A tryptophan on a β-strand, flanked by arginines, glutamates and a methionine, was the most distinctive residue of the site on this target, an acylphosphatase from Chloroflexota. The binder was a 125-residue nanobody (VHH), numbered sequentially along its chain, as was the target. All structures were predicted, and every verdict on binding was computed from them rather than measured.

Target sequence: MPPKPGETVRVHVWVRGRVQGVGFRAHVEYYARRIGVSGWVRNVGRDMVEAVAQGTRDETQRFIEMVKQGPRASRVDESRIEWEEADGDLVDFSVRKSL

Starting nanobody: DVQLVESGGGSVQAGGSLRLSCAASGKTIRYYLMGWFRQAPGKEREGVAAGFAIFGRTYYADSVKGRFTVSLDNAENTVYLQMNSLKPEDTALYYCAAVPYDSSGGLRLEDYTYWGQGTQVTVSS

Predicted starting complex, target first:
């Protein structure tokens, strides 16, 4: 069954590896805005990046692949992806405070 | 800060089972390595089991593998230790502990920052 046109979906992504101190959050923010998703990205602990994106299925799939690839200086060793209920209040894309 | 409260301890015959709970408050356990430690009379505190839910990491002391299972419930902000096939040598005060996860793993006492008060487990022959 094809997805409904314009359907907003939400994805929650965690990546672990050499993903901090390598421009990862700036990379995600830059490409998230070009893809056109709303959401946020932040560091978690010493070796994780956490991101959320909302958009069409195509947009969120592109977001997932961009996050899993990361910037040239990074190495993504593991990823976890969860699909969640869309949040109508999520606007723009931002970097949030690290955890 | 994270506050940790253990429960579920008690007395049981060898071969029996107990389930320990550790309720956390202050912060979500999702981003923490949650550990179980124990101290028997006259012995040093030792790591038993630990878990980190996001990437499915679990750690077990060799002496408890196959008998004990750690699990985490993010909705209840609680970590559990299911203890099966209990032996008299499992008798100890059991502590819950927490540290923000950093991939260095698992059961080293010195890595943990937050501690509960402990719950007693006594296994009689």

Each variant was made from, and compared with, the best design so far, termed the reference. All mutations were in the nanobody's CDR loops.

## Variant 1

Phe52Met+Ile54Val+Arg57Leu+Ser103Gly was a far poorer predicted binder than the starting design. In that design's CDR2, Phe52 lay against target Met48, Ile54 against target Trp14, and Arg57 formed a salt bridge with target Glu78; in CDR3, Ser103 hydrogen-bonded to target Asp47. The variant could not be docked reliably. Lost packing and lost polar partners may both have contributed, but no mutation was isolated.

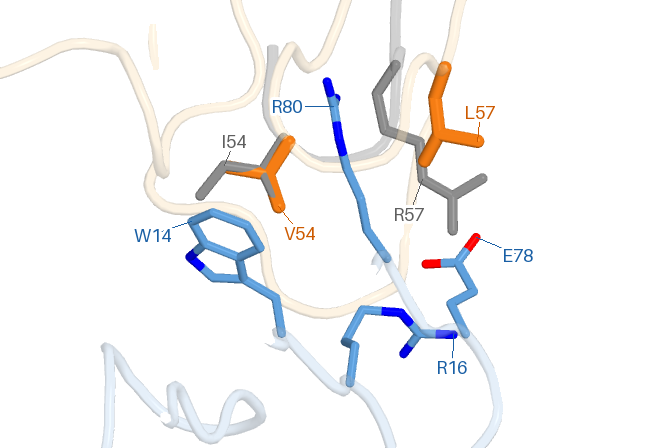
Ile54Val and Arg57Leu with target Trp14, Arg16, Glu78 and Arg80; old side chains are gray, new ones orange and target residues blue. The close-ups each come from a single predicted structure, whose polar contacts are dashed; a bond that most other predictions lack is treated as absent in the text.

## Variant 2

Tyr31Lys+Ile54Leu+Arg57Asp+Asp102His gave a poorer predicted binder, again without a dependable pose. Tyr31, in CDR1, had hydrogen-bonded to target Arg42 and Glu50, and Asp102, in CDR3, had paired with target Arg46. Aspartate at position 57 would have faced target Glu78 with a like charge, one of several possible liabilities.

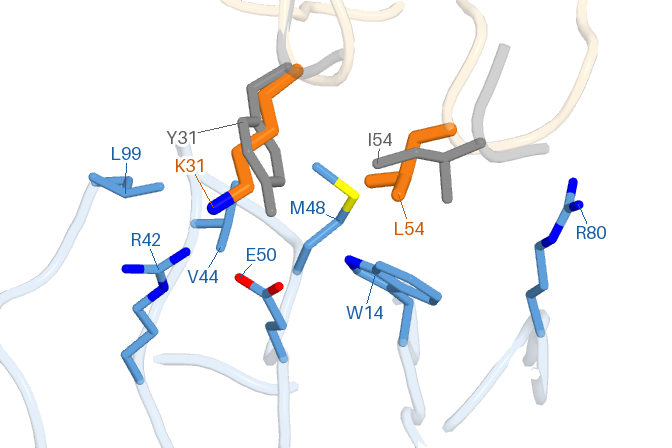
Tyr31Lys and Ile54Leu, laid onto the reference pose, with target Trp14, Arg42, Met48, Glu50 and Arg80.

## Variant 3

Tyr31Leu on its own made the nanobody a poorer predicted binder. Besides its hydrogen bonds, the tyrosine had packed against target Val44, Glu50 and Leu99. Leucine offered neither a hydroxyl nor a flat ring, and the model no longer settled on a binding mode. This partly polar, partly hydrophobic patch apparently needed more than an aliphatic side chain.

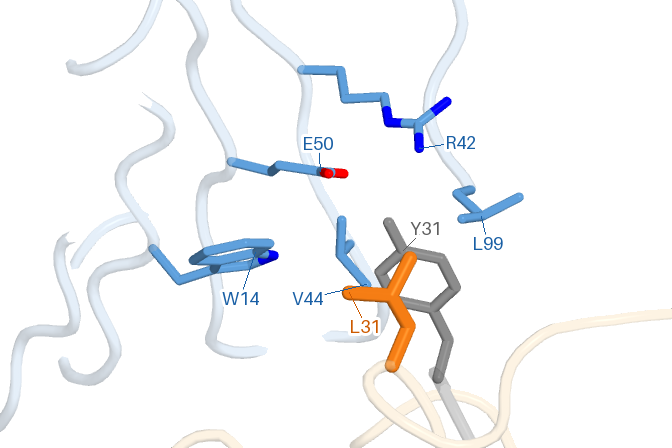
Tyr31Leu with target Trp14, Arg42, Val44, Glu50 and Leu99.

## Variant 4

Asp102Gln produced a better predicted binder and became the reference. The salt bridge to target Arg46 disappeared, and the glutamine found no lasting partner. Elsewhere, nanobody Tyr101 gained a hydrogen bond and packing with target Asp47, and Ile54 reached target Met48, while Tyr31 lost target Arg42 and Val44. The benefit therefore seemed indirect, perhaps arising from a resettling of CDR3.

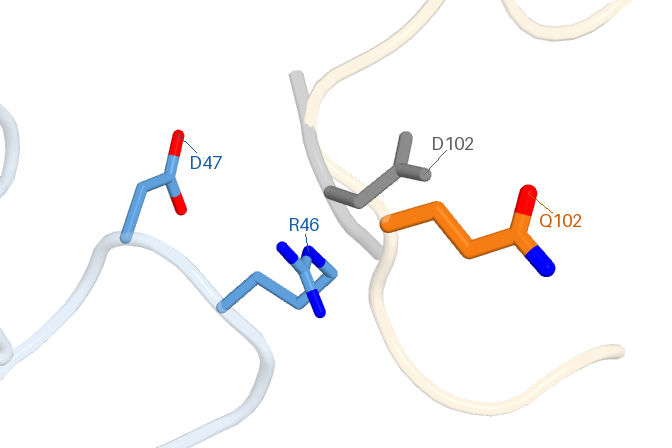
Asp102Gln with target Arg46 and Asp47.

## Variant 5

With Tyr101His, the nanobody was a poorer predicted binder. Histidine kept this CDR3 position's hydrogen bond to target Asp47 and its contact with Met48, but packed against target Arg16 instead of Asp47. Nanobody Ile54 lost target Met48, while Tyr31 regained target Val44. These small exchanges did not clearly explain the decline, although retaining the hydrogen bond was evidently not enough.

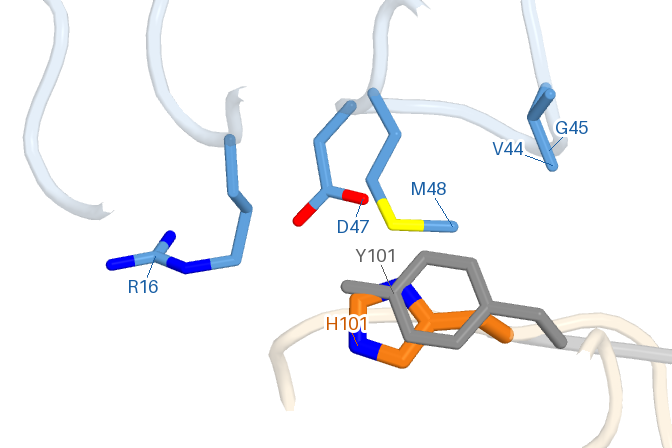
Tyr101His with target Arg16, Val44, Gly45, Asp47 and Met48.

## Variant 6

Tyr31Phe+Phe52Ile+Tyr101Asn+Ser103Trp yielded a far poorer predicted binder whose placement was uncertain. The mutations removed the hydroxyl with which Tyr31 could bond to target Glu50, took away both nanobody rings that lay on target Met48, and put a bulky indole where serine had touched target Asp47. Their separate costs could not be resolved.

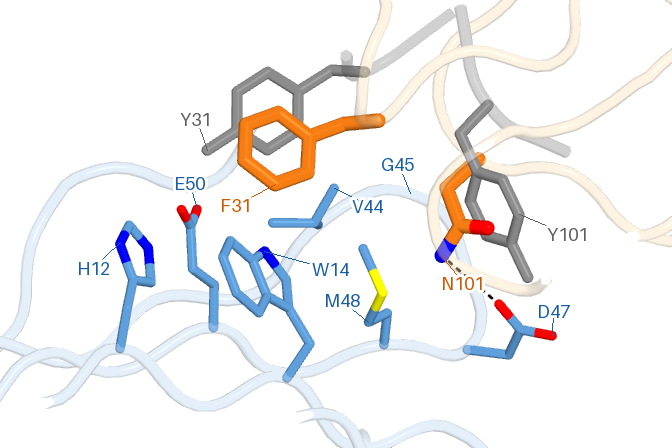
Tyr101Asn and Tyr31Phe with target Trp14, Val44, Asp47, Met48 and Glu50.

## Variant 7

Arg30Ile+Ile54Leu+Phe55Leu+Arg57His was a poorer predicted binder. Arg30, in CDR1, had rested on target Trp14 and paired with Glu82, whereas isoleucine held neither. Phe55, in CDR2, had spanned target Trp14, Val15, Arg16, Met48, Glu78, Ser79 and Arg80; leucine retained only Arg16 and Met48. His57 reduced the salt bridge with target Glu78 to a hydrogen bond. Leu54 preserved the isoleucine's contacts, including the backbone hydrogen bond to target Arg80, so the other mutations were the likelier causes.

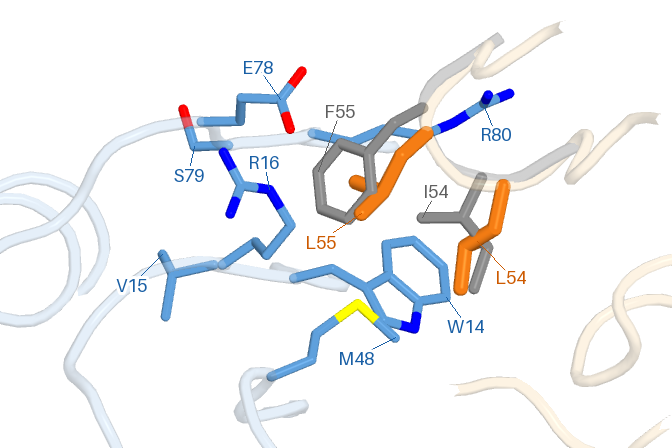
Phe55Leu and Ile54Leu with target Trp14, Val15, Arg16, Met48, Glu78, Ser79 and Arg80.

## Variant 8

A lone Phe52Leu mutation resulted in a poorer predicted binder. The phenylalanine had lain against target Met48, but leucine made no persistent contact, and renewed packing of nanobody Tyr31 on target Val44 did not compensate. Aromatic rings pair well with methionine, and the shorter leucine probably could not reach it.

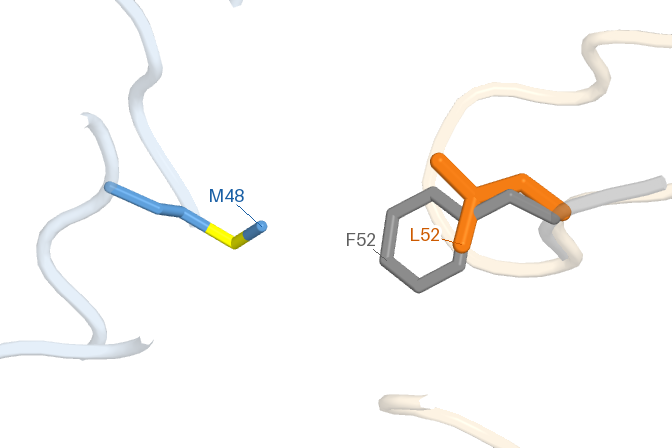
Phe52Leu with target Met48.

## Variant 9

Tyr101Asn left an essentially equivalent predicted binder, and the reference was kept. Asparagine gave up target Asp47 and Met48, packing instead on Val44 and Gly45 and hydrogen-bonding to the backbone of Leu99. Nanobody Ser103 gained target Arg16 and Met48, while Ile54 lost Met48. The new contacts apparently offset the old ones, an alternative that histidine had not adopted.

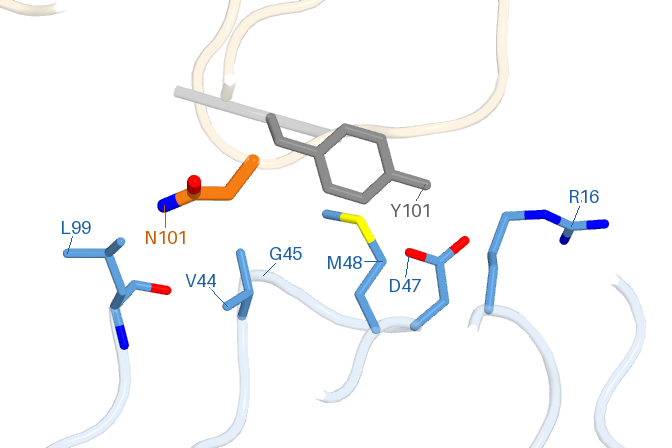
Tyr101Asn with target Arg16, Val44, Gly45, Asp47, Met48 and Leu99.

## Variant 10

Ser103Pro was neither a better nor a poorer predicted binder and was not adopted. Serine had touched target Asp47, and proline covered both Arg46 and Asp47 in the same loop. Meanwhile nanobody Phe55 lost its packing on target Arg80, which may have cancelled any gain.

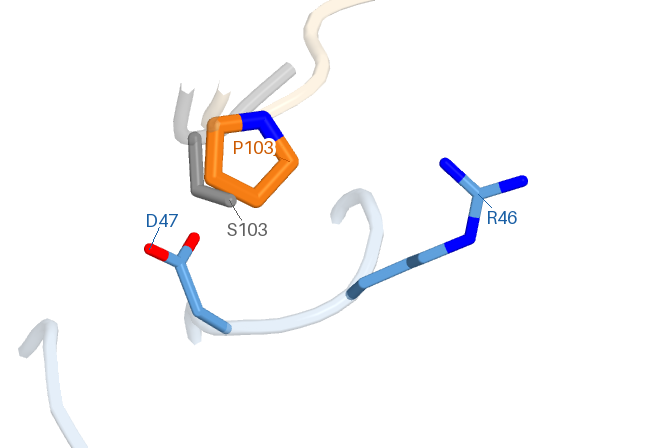
Ser103Pro with target Arg46 and Asp47.

## Variant 11

Tyr31Leu+Gln102Pro+Ser103Arg+Ser104Arg gave a far poorer predicted binder, for which no trustworthy complex emerged. Tyr31Leu had already been unfavorable alone. Of the mutated CDR3 residues, only Ser103 had consistently touched the target, at Asp47. The added arginines may have been repelled by target Arg46, and proline may have distorted the loop, but neither idea was tested separately.

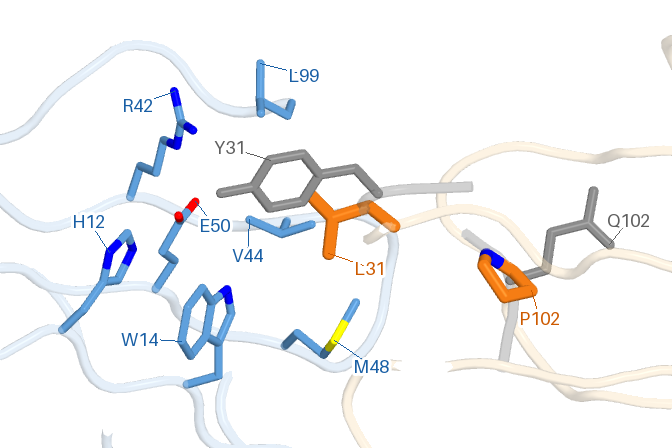
Tyr31Leu and Gln102Pro with target Trp14, Arg42, Val44, Met48, Glu50 and Leu99.

## Variant 12

Pro100Phe made a far better predicted binder and was carried forward as the reference. The CDR3 proline had made no stable contact, whereas phenylalanine packed against Leu99, the target's C-terminal residue, which nanobody Tyr31 also touched. Covering this leucine with a large nonpolar ring was the likely source of the gain, although removing proline may also have relaxed the backbone.

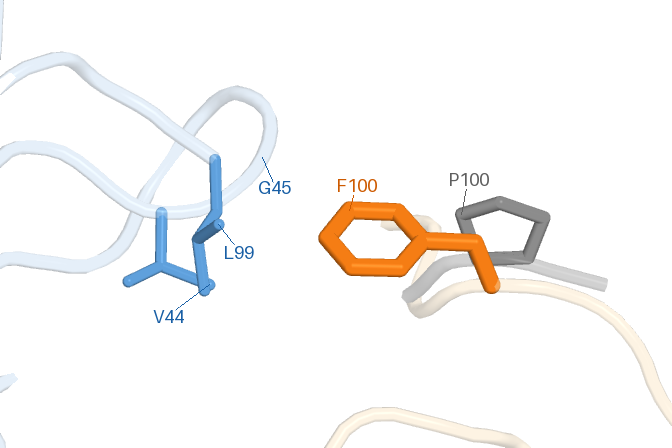
Pro100Phe with target Val44, Gly45 and Leu99.

## Variant 13

Leu33Ile+Ala53Ser+Phe100Glu+Gln102Asp was a poorer predicted binder than the updated reference. Glu100 lost the packing on target Leu99, plausibly the main cost, since a carboxylate is a poor partner for leucine. Asp102 only grazed target Arg46. Position 33 remained out of steady contact, and Ser53, like the alanine before it, merely brushed target Arg80.

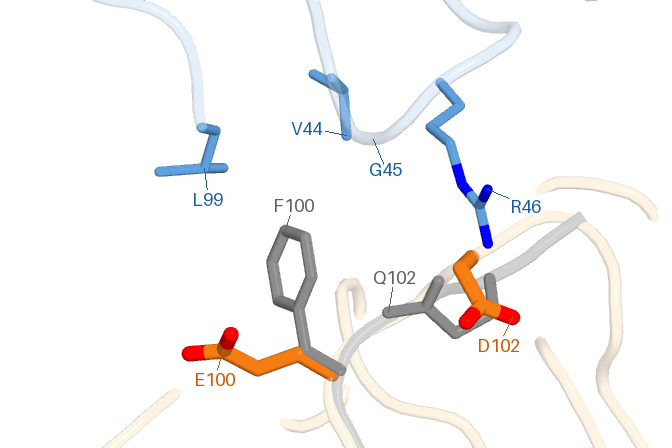
Phe100Glu and Gln102Asp with target Val44, Gly45, Arg46 and Leu99.

## Variant 14

Leu33Ile+Gln102Asp+Ser103Pro+Gly105Val proved a better predicted binder and replaced the reference. The restored Asp102 formed a salt bridge with target Arg46, and Pro103 packed on target Arg46 and Asp47, where serine had only skimmed Asp47. Neither Ile33 nor Val105 engaged the target consistently. Proline may have held the aspartate in a useful position, but credit could not be assigned to one mutation. Because removing this aspartate had helped earlier, its value appeared to depend on the surrounding loop.

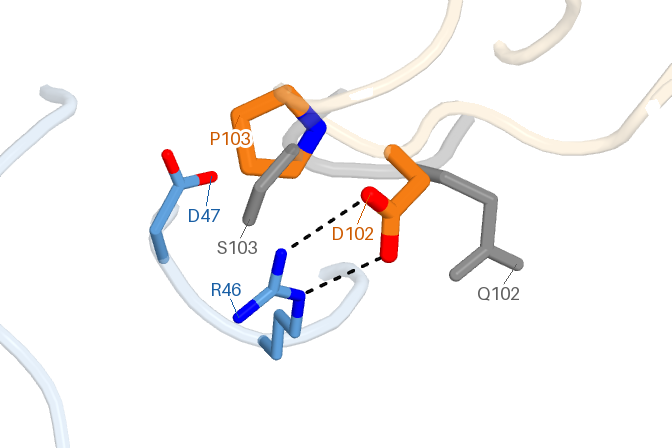
Ser103Pro and Gln102Asp with target Arg46 and Asp47.

## Variant 15

Phe55Gly turned the reference into a far poorer predicted binder. The ring's broad footprint, across target Trp14 to Arg16, Met48 and Glu78 to Arg80, shrank to marginal contact with Arg16 and Arg80. The backbone hydrogen bond from nanobody Ile54 to target Arg80 also vanished. Phe55 thus appeared both to fill this surface and to hold CDR2 against the target strand.

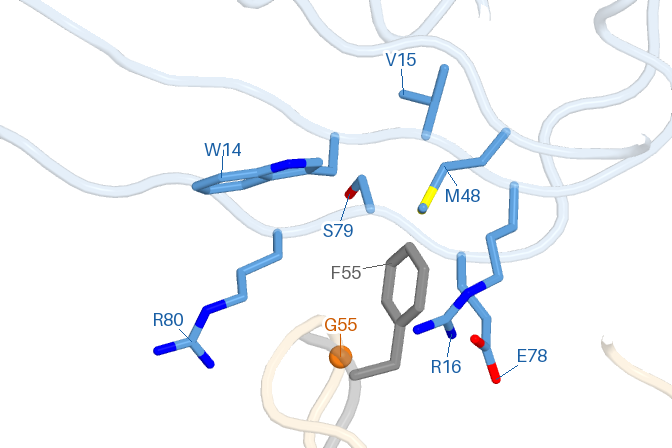
Phe55Gly with target Trp14, Val15, Arg16, Met48, Glu78, Ser79 and Arg80.

## Variant 16

Tyr101Leu led to a far poorer predicted binder with no well-defined pose. Tyrosine had hydrogen-bonded to target Asp47 and packed on Asp47 and Met48. A leucine side chain could supply neither that bond nor a polar alternative of the kind seen with asparagine in an earlier reference. The position seemed to need a polar group, though the histidine result showed that not every one sufficed.

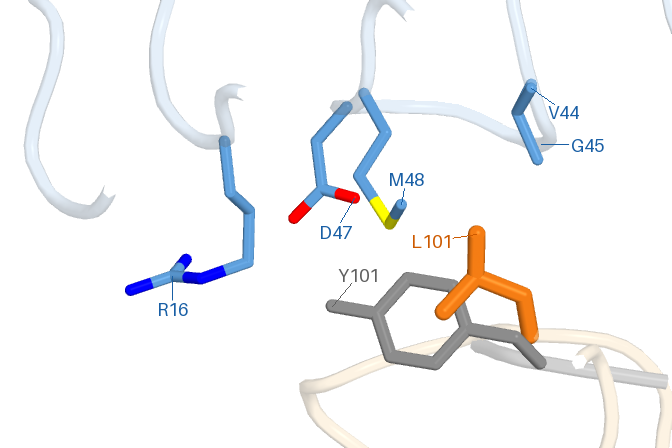
Tyr101Leu with target Arg16, Val44, Gly45, Asp47 and Met48.

## Variant 17

Ile54Ala+Phe55Val+Arg57Trp+Tyr101Ile was a far poorer predicted binder and could not be positioned with confidence. It shrank the CDR2 side chains covering target Trp14 and Met48, removed the charge that paired with target Glu78, and left a nonpolar residue in place of the tyrosine bonded to target Asp47. The outcome agreed with the single mutations at positions 55 and 101, without isolating a cause.

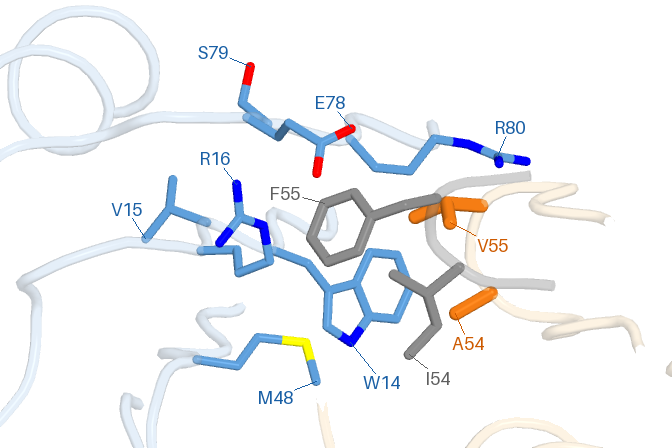
Phe55Val and Ile54Ala, laid onto the reference pose, with target Trp14, Arg16, Met48, Glu78 and Arg80.

## Final design and target preferences

Variant 14 was the best design overall, a far better predicted binder than the start, with a confidently modelled interface. Its net mutations were Leu33Ile+Pro100Phe+Ser103Pro+Gly105Val, position 102 having returned to aspartate.

Final nanobody: DVQLVESGGGSVQAGGSLRLSCAASGKTIRYYIMGWFRQAPGKEREGVAAGFAIFGRTYYADSVKGRFTVSLDNAENTVYLQMNSLKPEDTALYYCAAVFYDPSVGLRLEDYTYWGQGTQVTVSS

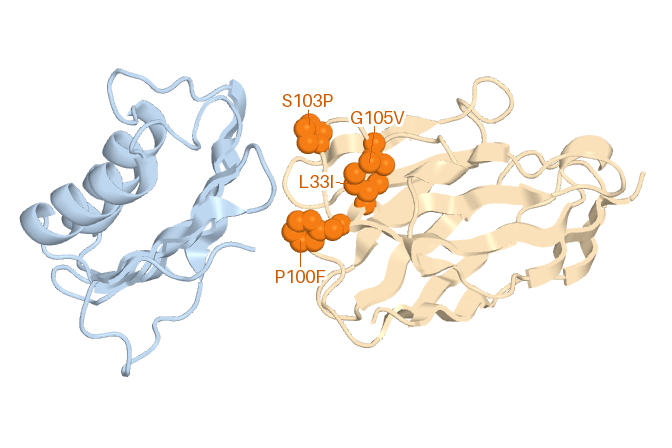
The whole final complex, with the target pale blue, the nanobody pale orange and side chains that differ from the start as orange spheres.

The predictions favored an interface carried by nanobody aromatic residues: Phe55 across the strands bearing target Trp14 and Arg80, Phe52 on target Met48, and Phe100 on target Leu99. Where the target was acidic, they favored a ring with a hydroxyl, namely Tyr31 at target Glu50 and Tyr101 at target Asp47, although asparagine had been tolerated at position 101.

Around this core, the best design placed hydrophobic Ile54 on target Trp14 and Met48, with its backbone bonded to target Arg80. Nanobody Arg30, Arg57 and Asp102 complemented target Glu82, Glu78 and Arg46, respectively, and Pro103 lay against target Arg46 and Asp47. Support for these was weaker, since the arginines and Ile54 were never mutated alone, Asp102 depended on context and Pro103 alone was neutral. The clearest changes to avoid were leucine at nanobody positions 31, 52 or 101, histidine at 101, and removal of the ring at 55.